Client: The target is the twitching motility protein PilT from an Actinomycetes bacterium: MLAERLGAKVHVSAVTLAETLRGGPRDARVHSLVKSAVPHPVTPGLGRAAGELLGRTGRADAVDAIVAVTASGLGQRVRILTSDPDDLRALTAEMDGVSVVAV

The starting binder is a nanobody: EVQLVESGGGLVQTGDSLRLSCAASGSTDDINHDAWFRQAPGKQRELVARVSDDGSIYYADFAKVRFTISRDTAKQTVYLQMSSLRPEDTAVYYCAVFRSARFYWGQGTQVTVSS

How does it sit on the target?

Consultant: Every structure and binding effect here is predicted, and none of these binders has been made or measured. Numbering runs sequentially along each chain, with no antibody scheme.

In CDR2, binder D53 hydrogen-bonds to target T43 and the backbone of target G45, while binder D54 rests against that same threonine. In CDR1, binder N32 lies on target G45 and L46, and binder D30 forms a salt bridge with target R48. A second patch, target S72 to G75, is covered by the binder's H33, framework F37, and CDR3 residues F98 and F103.

Client: Taking that as the reference, does N32Q+D54H+A101S weaken binding?

Consultant: Yes, it is predicted to. In the reference, binder N32 hydrogen-bonds to target T43, binder D54 leans on it, and binder A101 only grazes the surface. The mutant has no reliable pose, so neither its contacts nor the responsible edit can be identified.

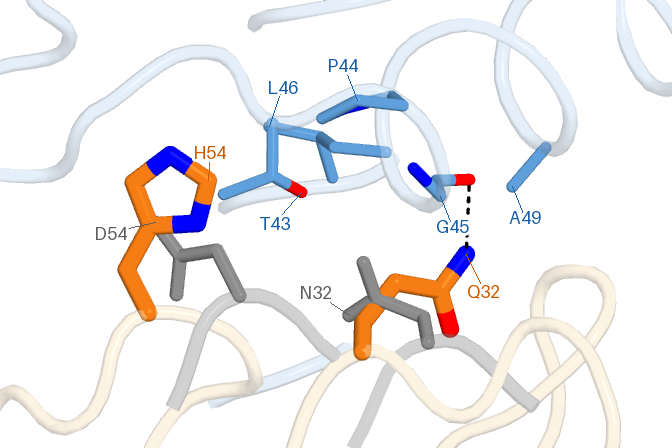
Binder edits N32Q and D54H near target T43, G45 and L46, with old side chains gray, new ones orange and target residues blue. In every panel, a dashed line is a polar contact in that particular model; the text follows the consensus of the predictions, so the two can differ.

Client: How does D54I+S56P fare against the reference?

Consultant: It fares worse in the prediction. Binder D54 lies against target T43, and binder S56 skims target P41. Losing a charge or adding a rigid proline might disturb CDR2, but the mutant's placement is too uncertain to tell.

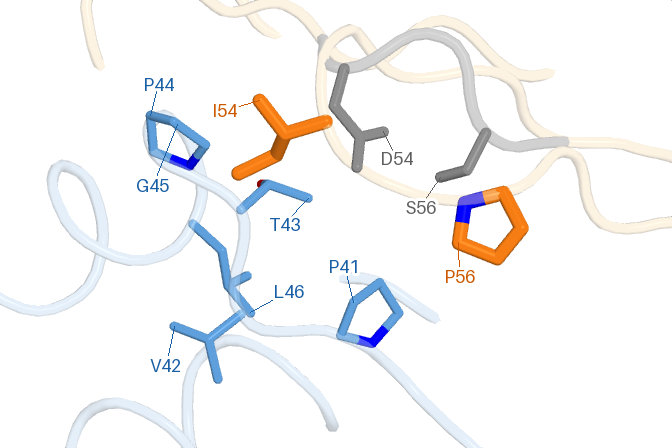
Binder edits D54I and S56P near target P41 to L46, with the mutant laid onto the earlier design's pose.

Client: Does D30N+N32V+S100G make the binder less effective?

Consultant: No, it is predicted to bind far more effectively, and it becomes the reference. Binder N30 trades the salt bridge with target R48 for a hydrogen bond and packing, and no longer puts a negative charge beside target E52. Binder V32 gives up the bond to target T43 but stays on target G45 and L46. Binder G100 loses the bond to target E52 while keeping its backbone bond to target R56, and binder H33 loses its bond to target G73.

Less repulsion and a nonpolar partner for the target's leucine may outweigh those losses, though no single edit can take the credit.

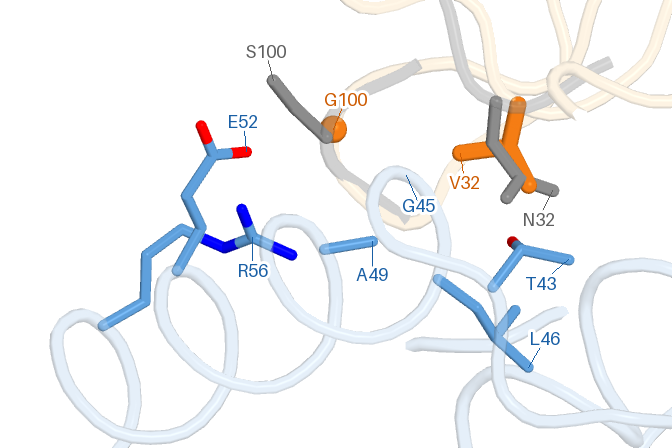
Binder edits N32V and S100G with target T43, G45, L46, E52 and R56.

Client: Give me a verdict on V32Y+D53Y+F98Q: tighter, looser or the same?

Consultant: Much looser, as modelled. The edits replace binder V32 on target G45 and L46, the hydrogen-bonding binder D53, and binder F98 on target V69, S72 and G73. No dependable pose emerges, perhaps because both patches are disturbed at once.

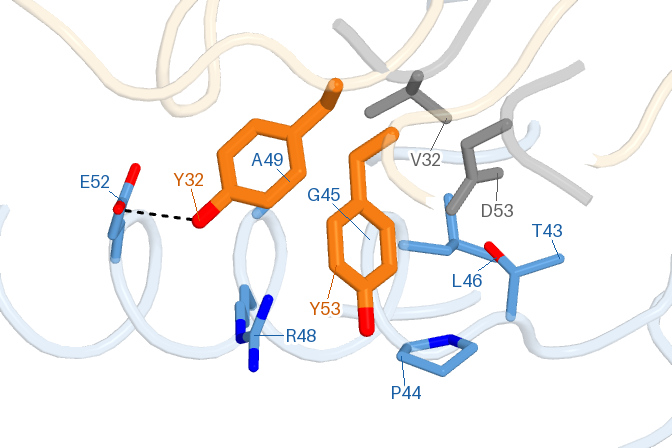
Binder edits V32Y and D53Y with target T43, G45, L46 and R48.

Client: What happens to binding with H33L+D54L?

Consultant: It is expected to go down. Binder L33 hardly reaches target G73, where the histidine packs. Binder L54 keeps contact with target T43 and adds P44, so extra nonpolar contact there is not enough to make this pair an improvement.

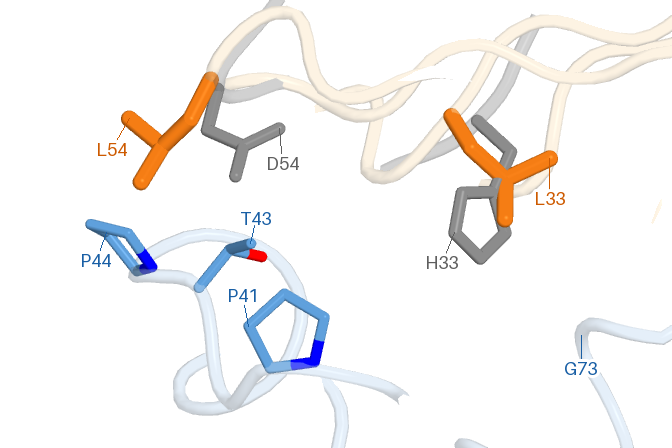
Binder edits H33L and D54L with target T43, P44 and G73.

Client: Does S52Y bring stronger binding than the reference?

Consultant: Yes, stronger binding is predicted, and this mutant is the new reference. Binder S52 has no lasting contact, whereas the tyrosine hydrogen-bonds to target H40 and lies against target P41 and T43. It seems to span a gap that serine cannot, offering both a ring for packing and a polar tip. Binder H33 and R45 also gain hydrogen bonds to the backbones of target G73 and G75, respectively.

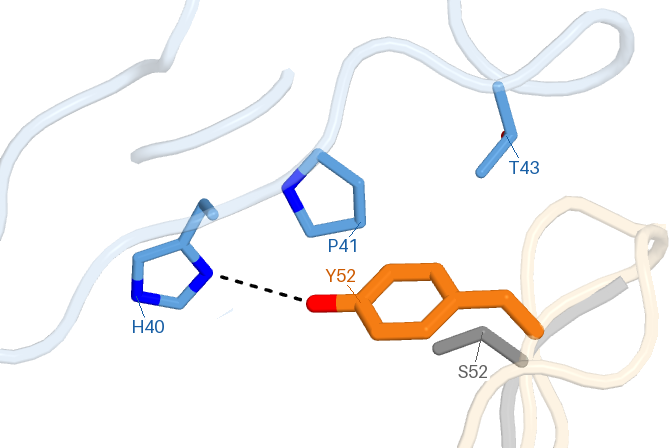
Binder edit S52Y with target H40, P41 and T43.

Client: Does N30P+D53R+F103A weaken binding?

Consultant: Yes, the predicted loss is large. In the reference, binder N30 bonds to target R48, binder D53 to target T43 and G45, and binder F103 covers target G73 to G75. The replacements look ill suited to those jobs, but the mutant cannot be placed with confidence.

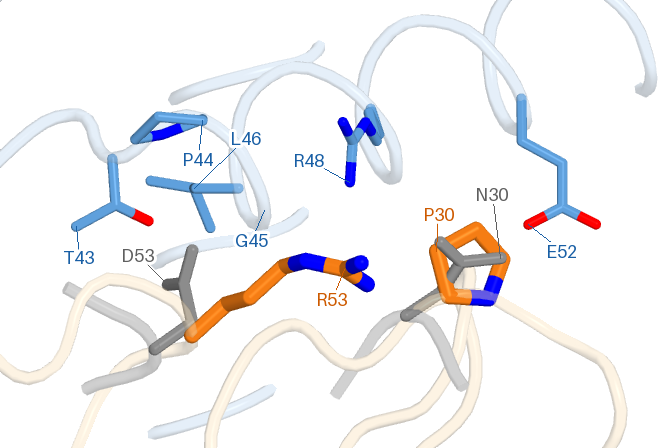
Binder edits N30P and D53R with target T43, G45, R48 and E52.

Client: How does D53Y+Y58P compare with the reference?

Consultant: Its computed binding is worse. Binder Y53 loses both of the aspartate's hydrogen bonds and finds no stable partner, while binder P58 still touches target V38. Binder R50 gains bonds to the backbones of target G73 and L74, and binder A101 loses one to target S72. Position 53 is the likelier cause, though the proline may contribute.

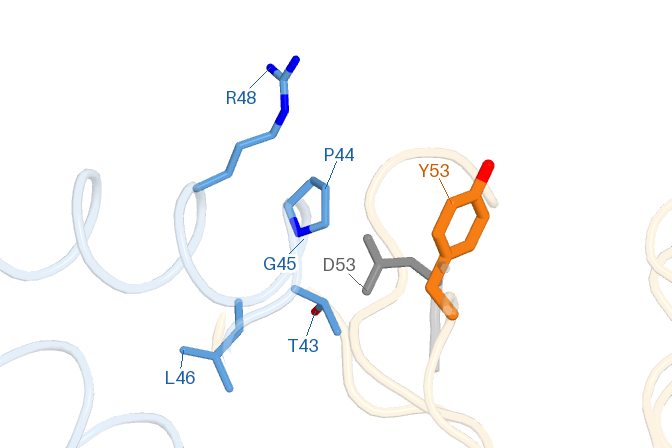
Binder edit D53Y with target T43, P44 and G45.

Client: Does D53K+F98K leave the binder less effective?

Consultant: Yes, far less effective by prediction, with no trustworthy pose. Lysine cannot accept hydrogen bonds as binder D53 does at target T43 and G45. At binder position 98, it would also bring a charge to where a ring meets target V69, S72 and G73. Either could be costly.

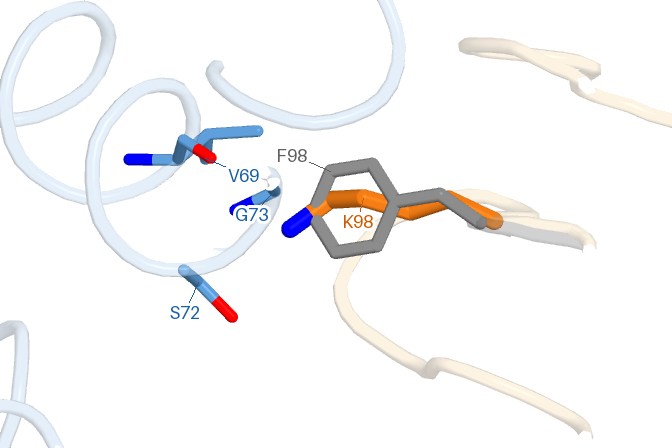
Binder edit F98K near target V69, S72 and G73, with the mutant laid onto the earlier design's pose.

Client: Is Y52I+D53F tighter, looser or the same?

Consultant: Much looser in the prediction. Binder I52 keeps target P41 but loses H40 and T43, and binder F53 makes no consistent contact. Binder D54 also leaves target T43, and binder R45 loses its bond to target G75. Nonpolar side chains apparently cannot replace this hydrogen-bond network.

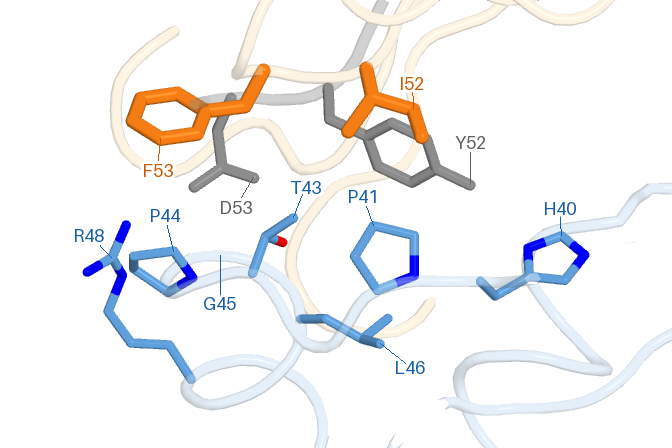
Binder edits Y52I and D53F with target H40, P41, T43 and G45.

Client: What does D54W do to binding?

Consultant: It is expected to fall sharply. Binder W54 touches target P41 as well as T43, but binder Y52 loses both its bond to target H40 and its packing on target P41. Binder R45 loses its bond to target G75, while binder L47 and R50 pick up target Q76 and L74, respectively. The bulky indole seems to win its contact at the tyrosine's expense.

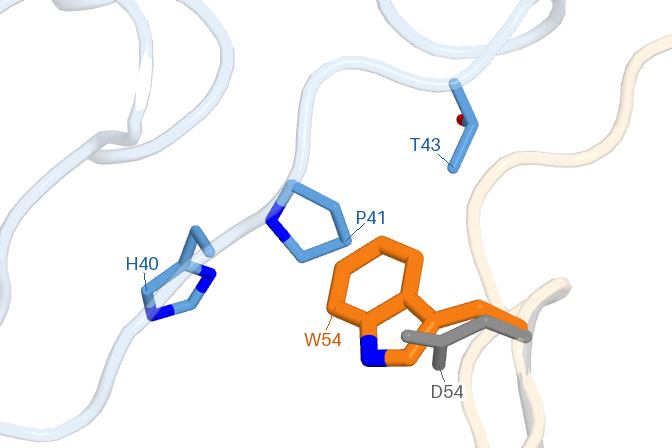
Binder edit D54W near target H40, P41 and T43, with the old binder laid onto the new pose.

Client: Does I31H+F103T give stronger binding?

Consultant: No, predicted binding roughly matches the reference, which stays. Binder position 31 only brushes target G45 either way. Binder T103 gives up most of the ring's contact with target G73 to G75, and binder A101 loses its bond to target S72. New contacts may compensate: binder N30 bonds to target E52, and binder F37 and W105 meet target Q76 and G75, respectively.

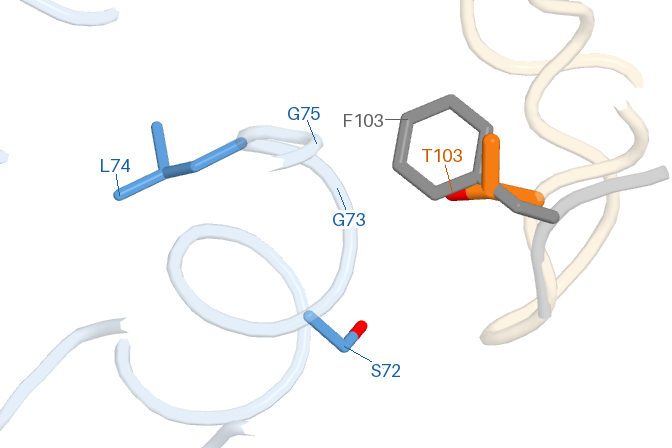
Binder edit F103T with target S72 to G75.

Client: Does F98L+F103L weaken binding?

Consultant: No, it is predicted to strengthen it, and this mutant becomes the reference. Both leucines rest on target G73 alone, covering less than the rings do, and binder H33 loses its bond there. However, binder F37 gains packing on target L74, binder W105 meets target G75, and binder N30 bonds to target E52. Smaller nonpolar side chains may let the framework settle closer.

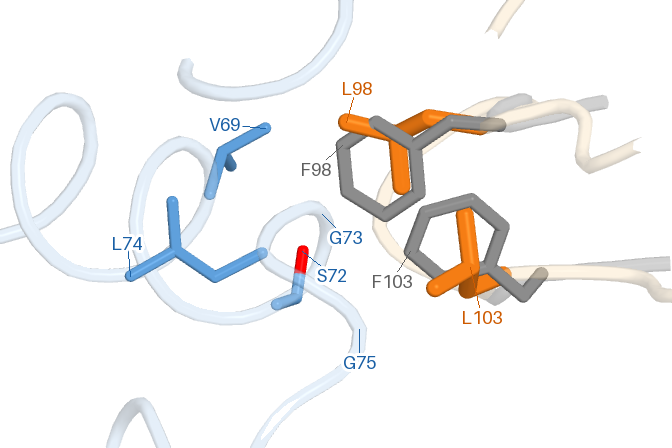
Binder edits F98L and F103L with target V69 and S72 to G75.

Client: How does N30V+G100W fare?

Consultant: About equally in the prediction, so the reference stands. Binder V30 exchanges the hydrogen bond with target E52 for packing against target R48. Binder W100 lies across target R48, A49 and E52, where glycine makes little contact. The added packing and the lost bond may cancel.

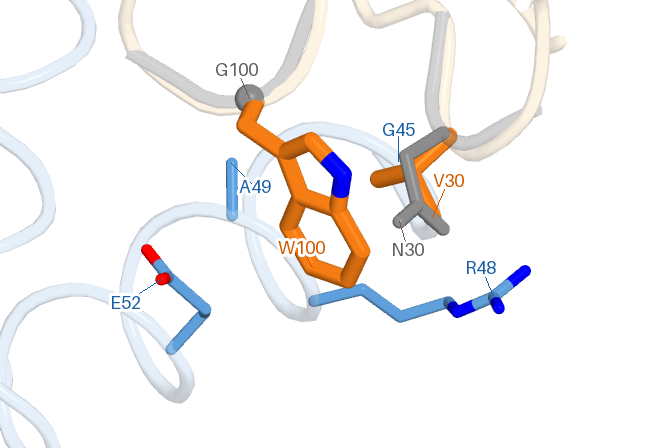
Binder edits N30V and G100W with target R48, A49 and E52.

Client: Does Y58G render the binder less effective?

Consultant: No, it is modelled as about equally effective, and the reference is unchanged. Binder position 58 loses its contact with target V38, while binder R50 gains a bond to the backbone of target G73. The ring appears dispensable.

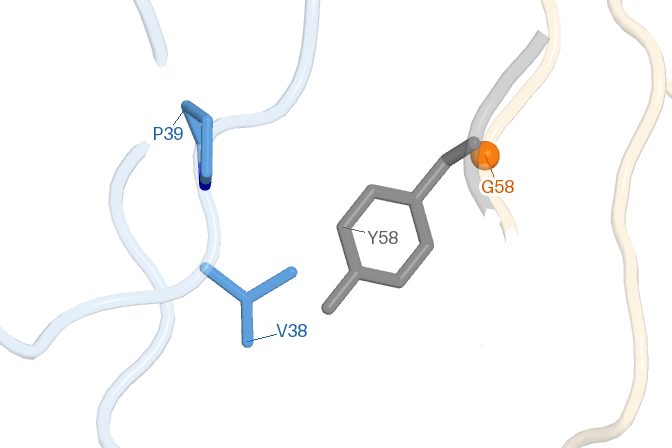
Binder edit Y58G with target V38 and P39.

Client: What is the verdict on N30Y+Y58A+A101G: tighter, looser or the same?

Consultant: Looser, as computed. Binder Y30 swaps the bond to target E52 for packing on target R48, and binder A58 loses target V38. Binder G101 keeps the backbone bond to target S72, and binder G100 gains one to target R56. Similar losses at binder positions 30 and 58 are tolerated in other mutants, so the contacts do not explain the drop.

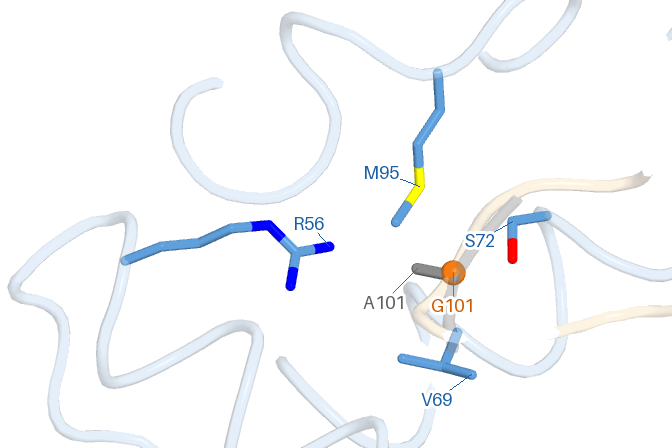
Binder edit A101G with target R56, V69, S72 and M95.

Client: What happens to binding in the H33L+Y52V mutant?

Consultant: It is predicted to go down. Binder V52 holds target T43 but loses H40 and P41. Binder L33 again scarcely meets target G73, and binder L103 also comes off it, although binder A101 gains contact with target L53. Thinner contact at both patches is a plausible cause.

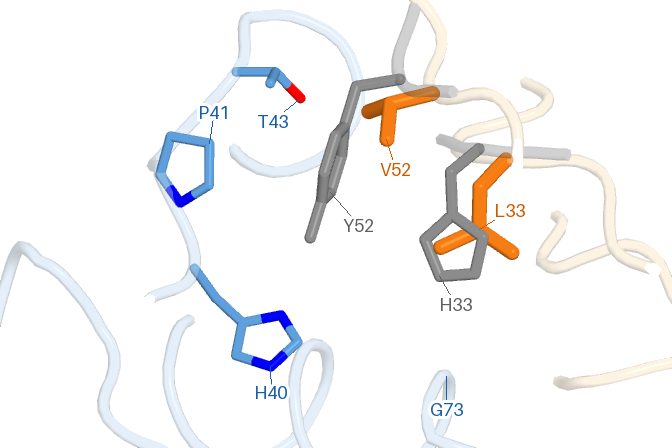
Binder edits H33L and Y52V with target H40, P41, T43 and G73.

Client: Which design comes out best overall?

Consultant: The one carrying D30N+N32V+S52Y+F98L+S100G+F103L. It is predicted to bind far better than the start, with a confidently modelled interface.

Its sequence is: EVQLVESGGGLVQTGDSLRLSCAASGSTDNIVHDAWFRQAPGKQRELVARVYDDGSIYYADFAKVRFTISRDTAKQTVYLQMSSLRPEDTAVYYCAVLRGARLYWGQGTQVTVSS

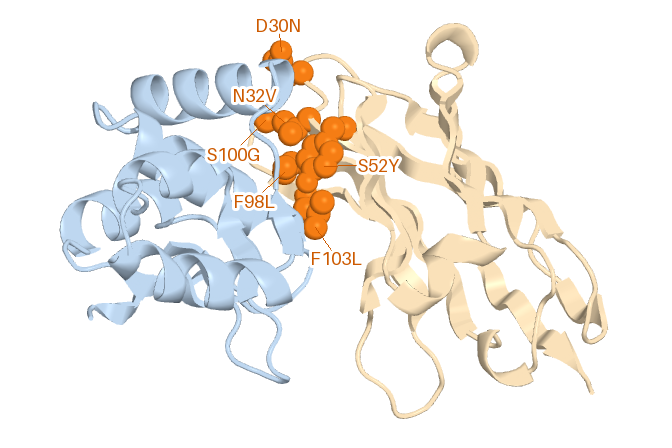
The whole final complex, with the target pale blue, the binder pale orange and side chains that differ from the start as orange spheres.

Client: So what does this target want from a binder?

Consultant: Along target H40 to L46, the predictions favor a tyrosine at binder position 52 that both packs and hydrogen-bonds, a short acceptor such as aspartate at 53, and a small nonpolar residue at 32. Near target R48 and E52, they lean toward an uncharged residue at binder position 30. The support for positions 30, 32 and 53 comes only from combined edits.

Along target S72 to Q76, they favor histidine at binder position 33 and the leucine pair at 98 and 103. The binder's A101 backbone and its framework residues F37, R45 and W105 complete that patch. Binder Y58 seems to matter little.

They argue against replacing binder D53 or D54, since every mutant that does so loses predicted binding. Bulk at 54 deserves particular caution, because a side chain that adds contact of its own can still cost a neighbor its hold on the target.